# Recognition of a Bordetella monooxygenase by a helical minibinder

A proline, set just after a glycine in a surface loop, marks this site on the antibiotic biosynthesis monooxygenase of Bordetella genomosp. 1. Nearby lie phenylalanine and leucine side chains, with a few charged residues around them.

The target sequence: MTSSLVSKIAVLKARPGQGEALKQALLPLVRDTRAEPGNLEYVLLRDTVNTDDFYVREVFQDDAAFAAHGNAAHFQRFLALSGPLMQGPITLIDVAVIA

The starting minibinder, 79 residues long: GMSEAEEILEFFRRQRSQYEVQLVMYEFFFKFALERAEESGSPKDIAEFERAENEFYFWNYMVDLIEKMEKKFKEYLSQ

Predicted starting complex, target first:
Amino acid sequence: MTSSLVSKIAVLKARPGQGEALKQALLPLVRDTRAEPGNLEYVLLRDTVNTDDFYVREVFQDDAAFAAHGNAAHFQRFLALSGPLMQGPITLIDVAVIA
Amino acid sequence: GMSEAEEILEFFRRQRSQYEVQLVMYEFFFKFALERAEESGSPKDIAEFERAENEFYFWNYMVDLIEKMEKKFKEYLSQ
């Protein structure tokens, strides 16, 4: 198979003091994203110093899977719920496994 | 291997999927940034709204552009 994985780190920055609320919004997103047929990895991480900040290591099997994730009701519900909680939009960083 | 045309079409599909996700994220954030700026009126919130508006506009344009380029390339291949 020669299709390219979609491999990213997402950065989510809650407004000051909104980290717990953002975490609660993220937990159903993680559960539902992991249930997507094309999701290969979805790991939620919390910054240990700036505890209002979160990261998601995410991998999708191909571009169609990533598009399906973007169109998923659970993803768009998360965007609607988290908007008031976040300092800005999610930042997506393209990454590759090198070791 | 994959033909040159197939490689170019795969590139268009990859870019479109990326741009479409950016667009949906800014579509939601733009609306919240607007509400925040209207409620506070602060220079910081207004600047954030203007930036979010520019990003939403940009990603809308990029999705439209990549779709048009893919269509034009497919038409070229069919000649």
């Amino acid at each position: 198979m020669t299709s390219s994985l979609v491999s990213k780190i997402a950065v989510l920055k809650a407004r000051p003091g909104q980290g717990e609320a953002l975490k609660q919004a993220l937990l159903p997103l993680v559960r539902d994203t992991r249930a997507e047929p094309g999701n290969l990895e979805y790991v939620l991480l919390r910054d240990t110093v700036n505890t209002d900040d979160f990261y998601v290591r995410e991998v999708f099997q191909d571009d169609a899977a990533f598009a399906a994730h973007g169109n998923a009701a659970h993803f768009q519900r998360f965007l609607a719920l988290s908007g008031p909680l976040m300092q800005g939009p999610i930042t997506l960083i393209d990454v590759a496994v090198i070791a | 291997g994959m033909s040159e045309a197939e490689e170019i079409l795969e590139f268009f599909r990859r870019q479109r999927s990326q741009y479409e996700v950016q667009l949906v994220m800014y579509e939601f954030f733009f609306k919240f940034a607007l509400e925040r700026a209207e409620e506070s009126g602060s220079p910081k919130d207004i600047a954030e709204f203007e930036r979010a508006e520019n990003e939403f506009y940009f990603w809308n344009y990029m999705v439209d552009l990549i779709e048009k380029m893919e269509k034009k390339f497919k038409e070229y291949l069919s000649q």

The binder met the site through its first helix. Each step made one substitution in the incumbent, the best design up to that point, and was judged against it. All structures and effects described here are computed predictions, and none has been checked by experiment.

## 1. M25V

The binder's Met25 lay among the target's Phe75, Leu79, Ile90 and Leu92. Shortening it to valine was predicted to be harmless. Val25 reached only Phe75, which suggests that methionine's longer reach was dispensable. With no advantage gained, the starting design remained the incumbent.

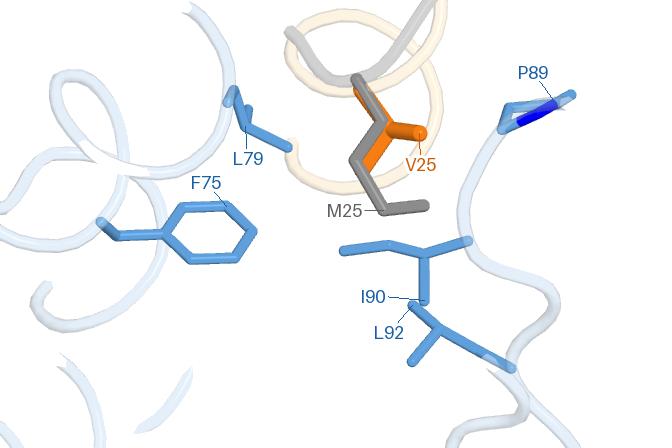
M25V beside the target's Phe75, Leu79, Ile90 and Leu92, with the old side chain in gray, the new one in orange and target residues in blue. Throughout, dashed lines are the polar contacts of just the one model drawn; the description keeps to bonds found in a majority of the models.

## 2. F29L

Phe29 of the binder rested against the target loop at Gly88 and Pro89. The leucine variant was predicted to bind far worse and was discarded. It could not be placed reliably on the target, so its contacts are unknown. A flat aromatic face may cover glycine and proline in a way that a branched side chain cannot.

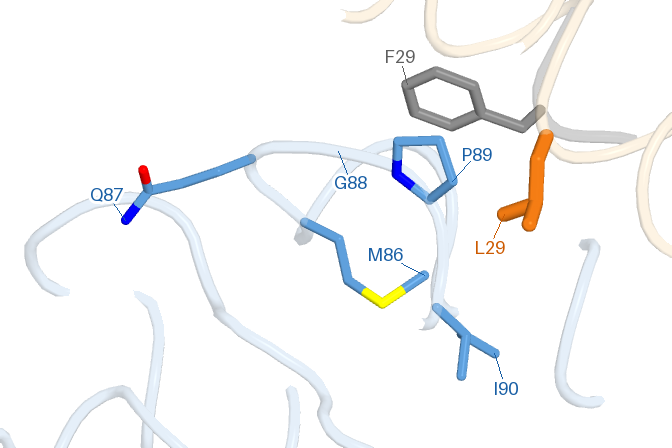
F29L beside the target loop from Met86 to Ile90.

## 3. R14M

The binder's Arg14 formed a salt bridge with the target's Asp63 and a hydrogen bond to the backbone of Ser4. With methionine, predicted affinity was about the same, and arginine stayed. Met14 touched the target's Ser4, Val6 and Asp63, perhaps compensating through packing for the lost polar bonds.

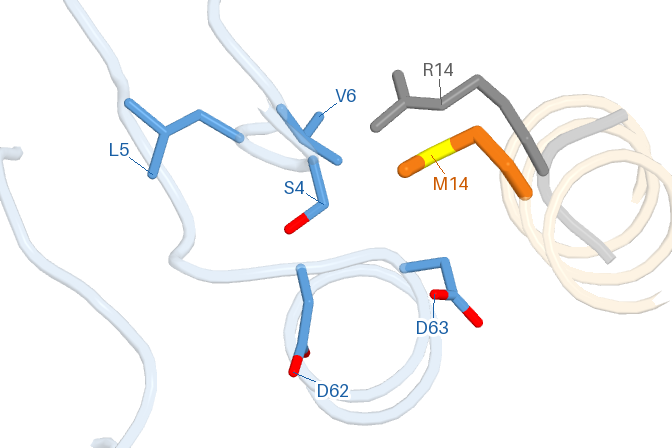
R14M with the target's Ser4, Val6 and Asp63.

## 4. Y26T

Tyr26 of the binder leaned on the target's Pro89. Threonine was expected neither to help nor to hurt and was not adopted. It still touched Pro89. Elsewhere, binder Arg14 traded its salt bridge with target Asp63 for a backbone hydrogen bond, while binder Glu48 gained a salt bridge with target Arg15. These shifts may have balanced out.

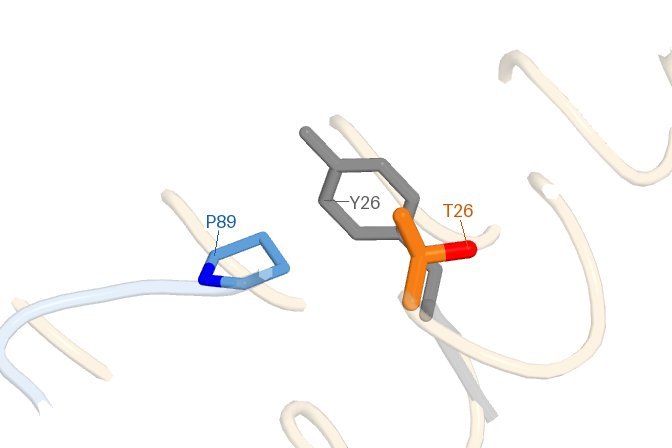
Y26T next to the target's Pro89.

## 5. F32I

The binder's Phe32 covered Gly83 and Pro84 of the target. Isoleucine left predicted affinity essentially unchanged, so the incumbent stood. Ile32 kept the same partners, and binder Arg36 added a hydrogen bond to the Pro84 backbone. An aliphatic group apparently served as well as a plain ring here.

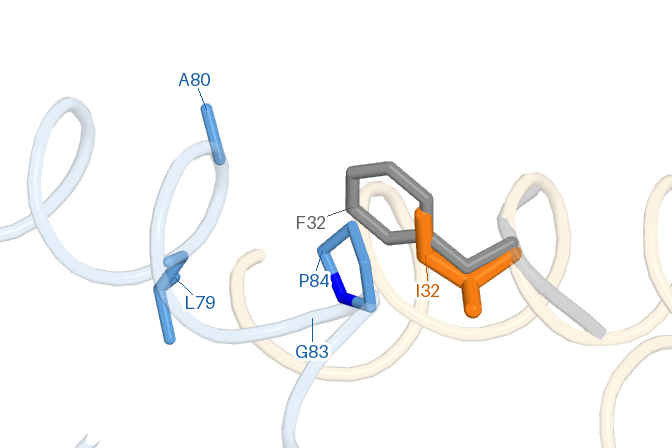
F32I with the target's Gly83 and Pro84.

## 6. F28I

Phe28 of the binder spanned Gln76, Leu79 and Ala80 on a target helix. Substitution by isoleucine was expected to reduce affinity and was rejected. Ile28 retained only Leu79. Binder Glu10 gained a hydrogen bond to target Ser4, and binder Val21 reached target Phe75, but these additions seemingly could not replace the ring's broad coverage.

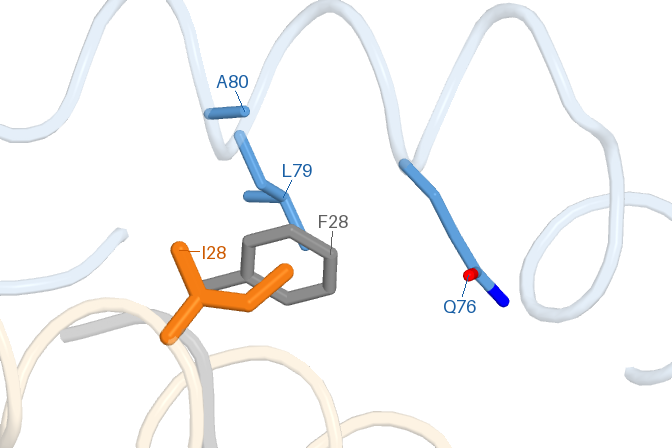
F28I against the target's Gln76, Leu79 and Ala80.

## 7. Q22I

The binder's Gln22 only grazed the target's Leu92. Isoleucine was predicted to be harmless but offered no gain, and glutamine was retained. Ile22 made no lasting contact with the target, although binder Val21 again met target Phe75. The added hydrophobic surface probably had nothing within reach to bury it.

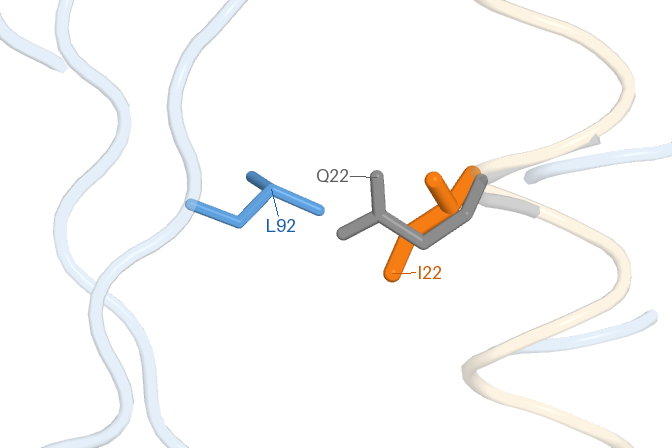
Q22I near the target's Leu92.

## 8. V24T

Val24 of the binder sat against the target's Gln76 and Leu79. The threonine variant was predicted to bind about equally well and was not carried forward. Thr24 held Gln76 but lost Leu79, and binder Ser17 parted from target Asp63. Threonine's close resemblance to valine in shape may explain why its hydroxyl was tolerated.

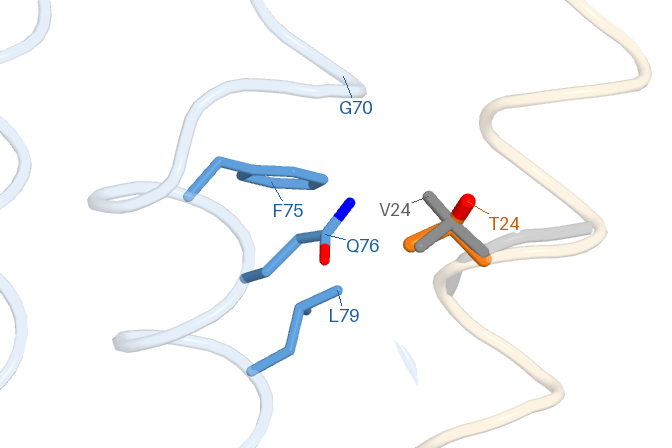
V24T with the target's Gly70, Phe75, Gln76 and Leu79.

## 9. V24F

The same binder valine, beside the target's Gln76 and Leu79, next became phenylalanine. Predicted affinity was much lower, and valine stayed. No dependable arrangement of the complex emerged. Since the similarly sized threonine had been tolerated, a likely explanation is that the ring was too bulky for the space between the helices.

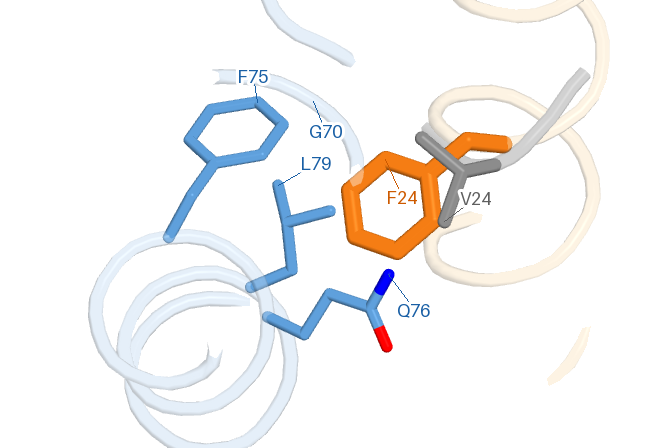
V24F laid onto the earlier design's pose, with the target's Gly70, Phe75, Gln76 and Leu79.

## 10. F28T

Threonine replaced the binder's Phe28, which lay across the target's Gln76, Leu79 and Ala80. This was expected to hurt, leaving the incumbent in place. Thr28 touched only Leu79, and binder Val24 lost Gln76 as well. As with isoleucine, a short branched side chain seemed unable to cover enough of the target helix.

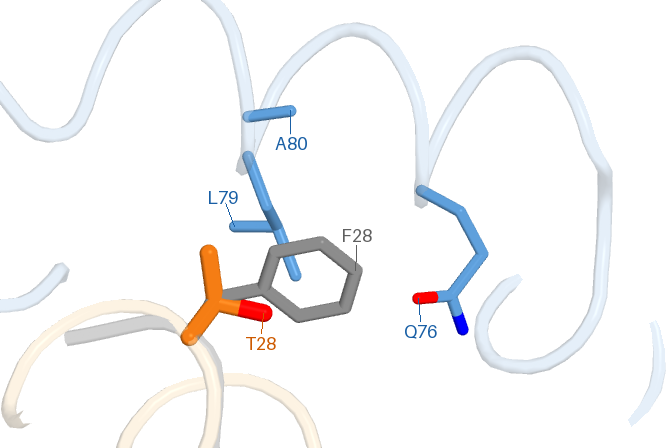
F28T beside the target's Gln76, Leu79 and Ala80.

## 11. F32Y

This substitution added a hydroxyl to the binder's Phe32, the ring over the target's Gly83 and Pro84. The variant was predicted to bind better and became the incumbent. Tyr32 kept those partners, and binder Val21 gained contact with target Phe75. No hydrogen bond to the target appeared for the hydroxyl, and the Val21 contact had arisen before without benefit, so the contacts leave the gain unexplained.

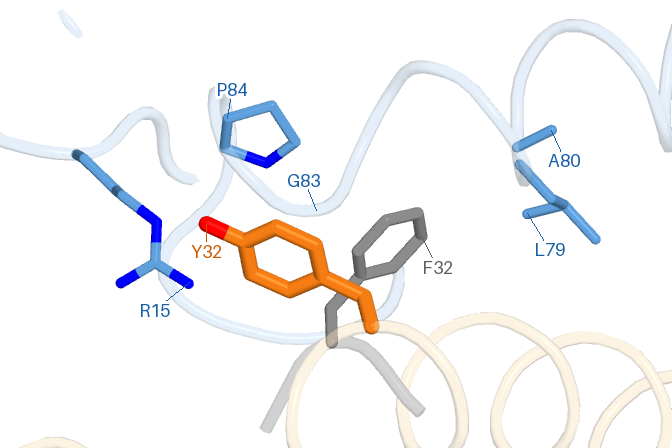
F32Y with the target's Arg15, Gly83 and Pro84.

## 12. Q18Y

In the incumbent, now carrying Tyr32, Gln18 touched the target's Phe66. Tyrosine at position 18 made little difference to predicted affinity and was not kept. It met the target's Leu92 instead, while binder Ser17 formed a hydrogen bond with target Asp63. One packing partner was apparently exchanged for another of similar worth.

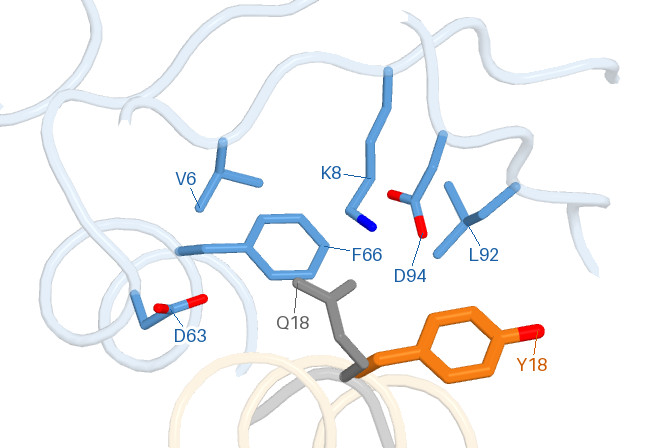
Q18Y among the target's Asp63, Phe66 and Leu92.

## 13. Q22R

Arginine took the place of the binder's Gln22, which lightly brushed the target's Leu92. The substitution was predicted to be harmful and was dropped. Arg22 made fuller contact with Leu92 but brought its positive charge near the target's Lys8, and binder Val24 lost target Leu79. Charge repulsion would explain why arginine carried a cost where uncharged isoleucine had not.

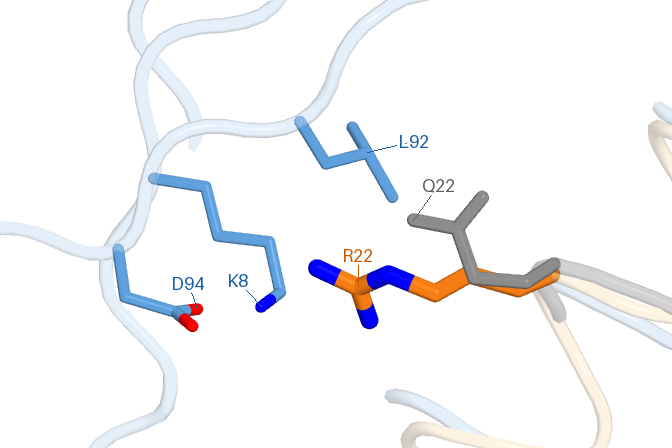
Q22R with the target's Lys8, Leu92 and Asp94.

## 14. F28S

The binder's Phe28, still spanning the target's Gln76, Leu79 and Ala80, was changed to serine. This was expected to reduce affinity sharply, and the ring was retained. Ser28 touched Leu79 alone, while binder Val21 lost target Phe75 and binder Val24 lost Gln76 and Leu79. New contacts, including a hydrogen bond from binder Tyr32 to the Ala80 backbone, did not compensate. Removing so much bulk probably loosened the neighboring packing.

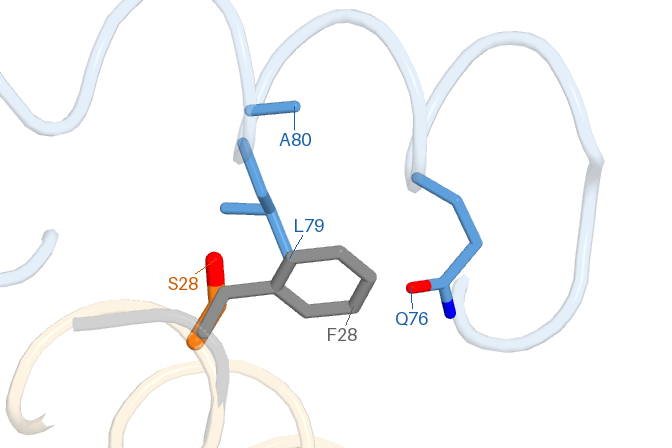
F28S facing the target's Gln76, Leu79 and Ala80.

## 15. Y32Q

Tyr32 of the binder lay over the target's Gly83 and Pro84. With glutamine, predicted affinity was lower, so tyrosine remained. Gln32 left that patch to hydrogen-bond with the backbone of target Leu79 and Ala80, and the binder's Gln18, Val21 and Val24 all lost some packing. Coverage of the glycine and proline, which phenylalanine and isoleucine had also supplied, appeared to matter more than the new polar bonds.

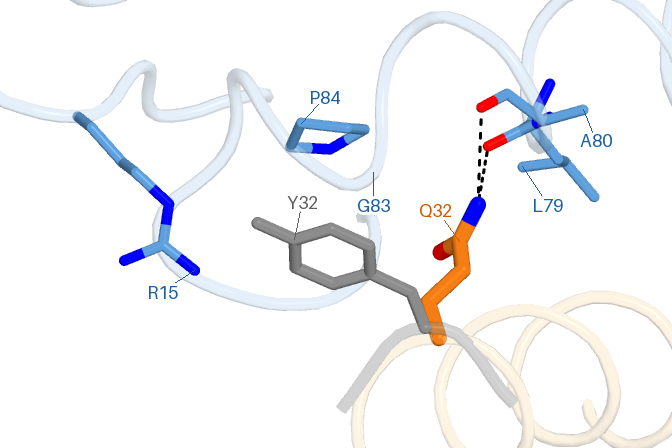
Y32Q with the target's Leu79, Ala80, Gly83 and Pro84.

## 16. R14H

Histidine replaced the binder's Arg14, the salt-bridge partner of the target's Asp63. The change was predicted to be neutral, and the incumbent was kept. His14 stayed against Asp63 and formed a hydrogen bond with it, though binder Val21 lost target Phe75. That bond may have stood in for the ion pair.

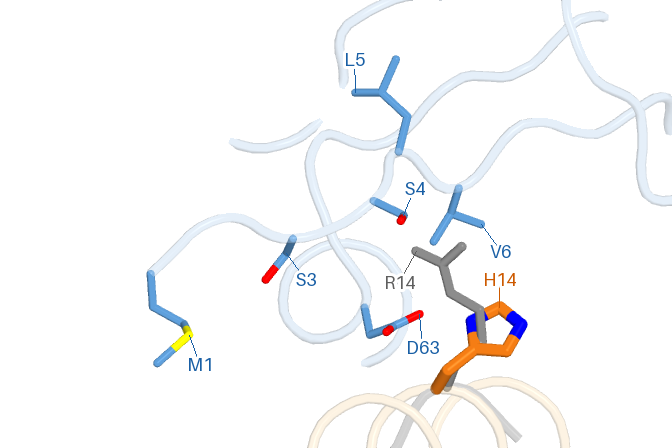
R14H near the target's Ser4, Leu5, Val6 and Asp63.

## 17. R14L

The binder's Arg14, paired with the target's Asp63, was then changed to leucine. This variant was predicted to bind much worse and was set aside. Leu14 touched Asp63 without a polar bond. Loss of charge alone is an unlikely cause, because methionine, in the starting design, and histidine had been tolerated. Leucine lacked both the wider packing of the former and the hydrogen bond of the latter, but the contacts hardly explain so large a drop.

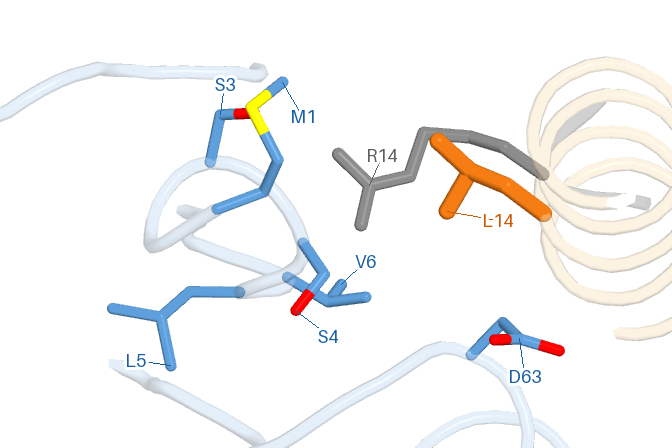
R14L beside the target's Ser4, Leu5, Val6 and Asp63.

## 18. F29W

Tryptophan was substituted for the binder's Phe29, which rested on the target's Gly88 and Pro89. Predicted affinity held roughly steady, and phenylalanine stayed. Trp29 also reached the target's Gly83, Met86 and Gln87. Binder Glu10 gained a hydrogen bond to target Ser4, while binder Val21 lost target Phe75. Taken with leucine, this suggests that an aromatic face mattered here and extra area added little.

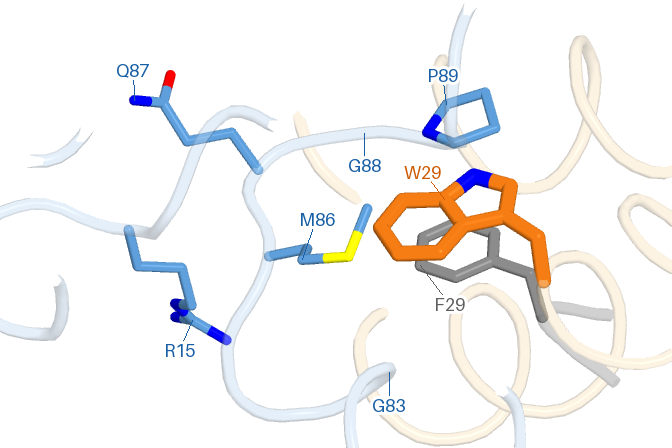
F29W with the target's Gly83 and the loop from Met86 to Pro89.

## 19. Y26W

The binder's Tyr26, in contact with the target's Pro89, became tryptophan. The substitution was expected to enhance affinity and was carried into the incumbent. Trp26 still touched only Pro89. A broad indole may fit against the proline ring more favorably than either tyrosine or threonine, although the unchanged partner cannot confirm this.

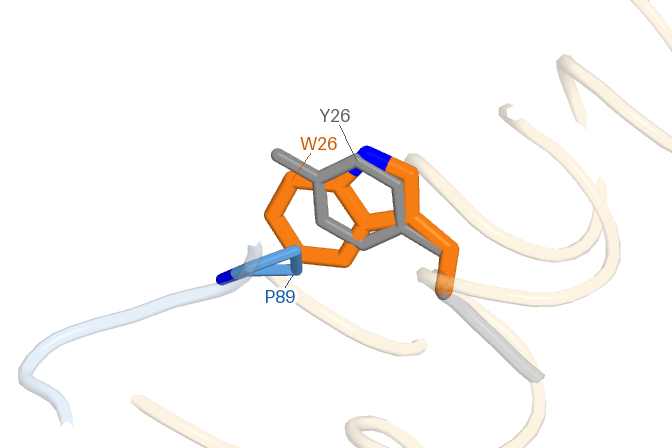
Y26W against the target's Pro89.

## What the target favors

The best design carried Y26W+F32Y and was predicted to bind better than the starting one.

Its sequence: GMSEAEEILEFFRRQRSQYEVQLVMWEFFFKYALERAEESGSPKDIAEFERAENEFYFWNYMVDLIEKMEKKFKEYLSQ

The interface was modelled with confidence. Alongside the packing of the first helix, binder Arg14 formed a salt bridge with target Asp63 and hydrogen bonds to the backbone of Ser4 and Leu5. Glu48, on the binder's second helix, paired with the target's Arg15.

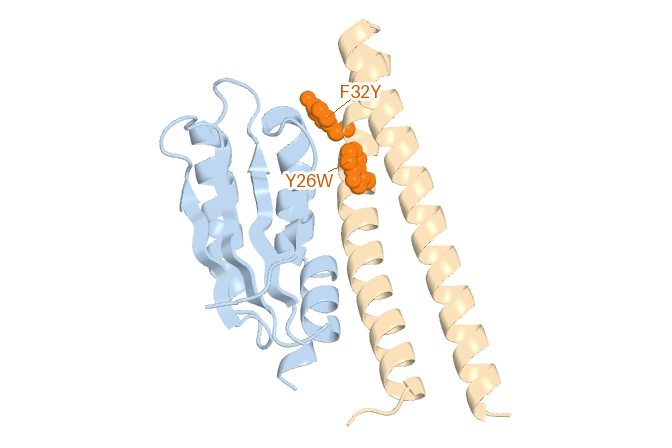
The whole final complex, with the target in pale blue, the binder in pale orange and the substituted side chains Trp26 and Tyr32 as orange spheres.

The predictions favor a helix that presents a cluster of aromatic side chains. In the binder, Phe28 spans the target helix around Leu79, and phenylalanine or tryptophan at 29 covers the target's Gly88 and Pro89. Tryptophan is preferred at 26, beside the same proline, and tyrosine at 32, over the target's Gly83 and Pro84. Binder position 24 suits a small residue such as valine or threonine, while 14 accepts arginine, histidine or methionine. Positions 18 and 25 each tolerated the one alternative tried.

The predictions disfavor smaller, nonaromatic residues at binder position 28, leucine at 14 or 29, a bulky ring at 24, glutamine at 32, and a positive charge at 22 near the target's Lys8.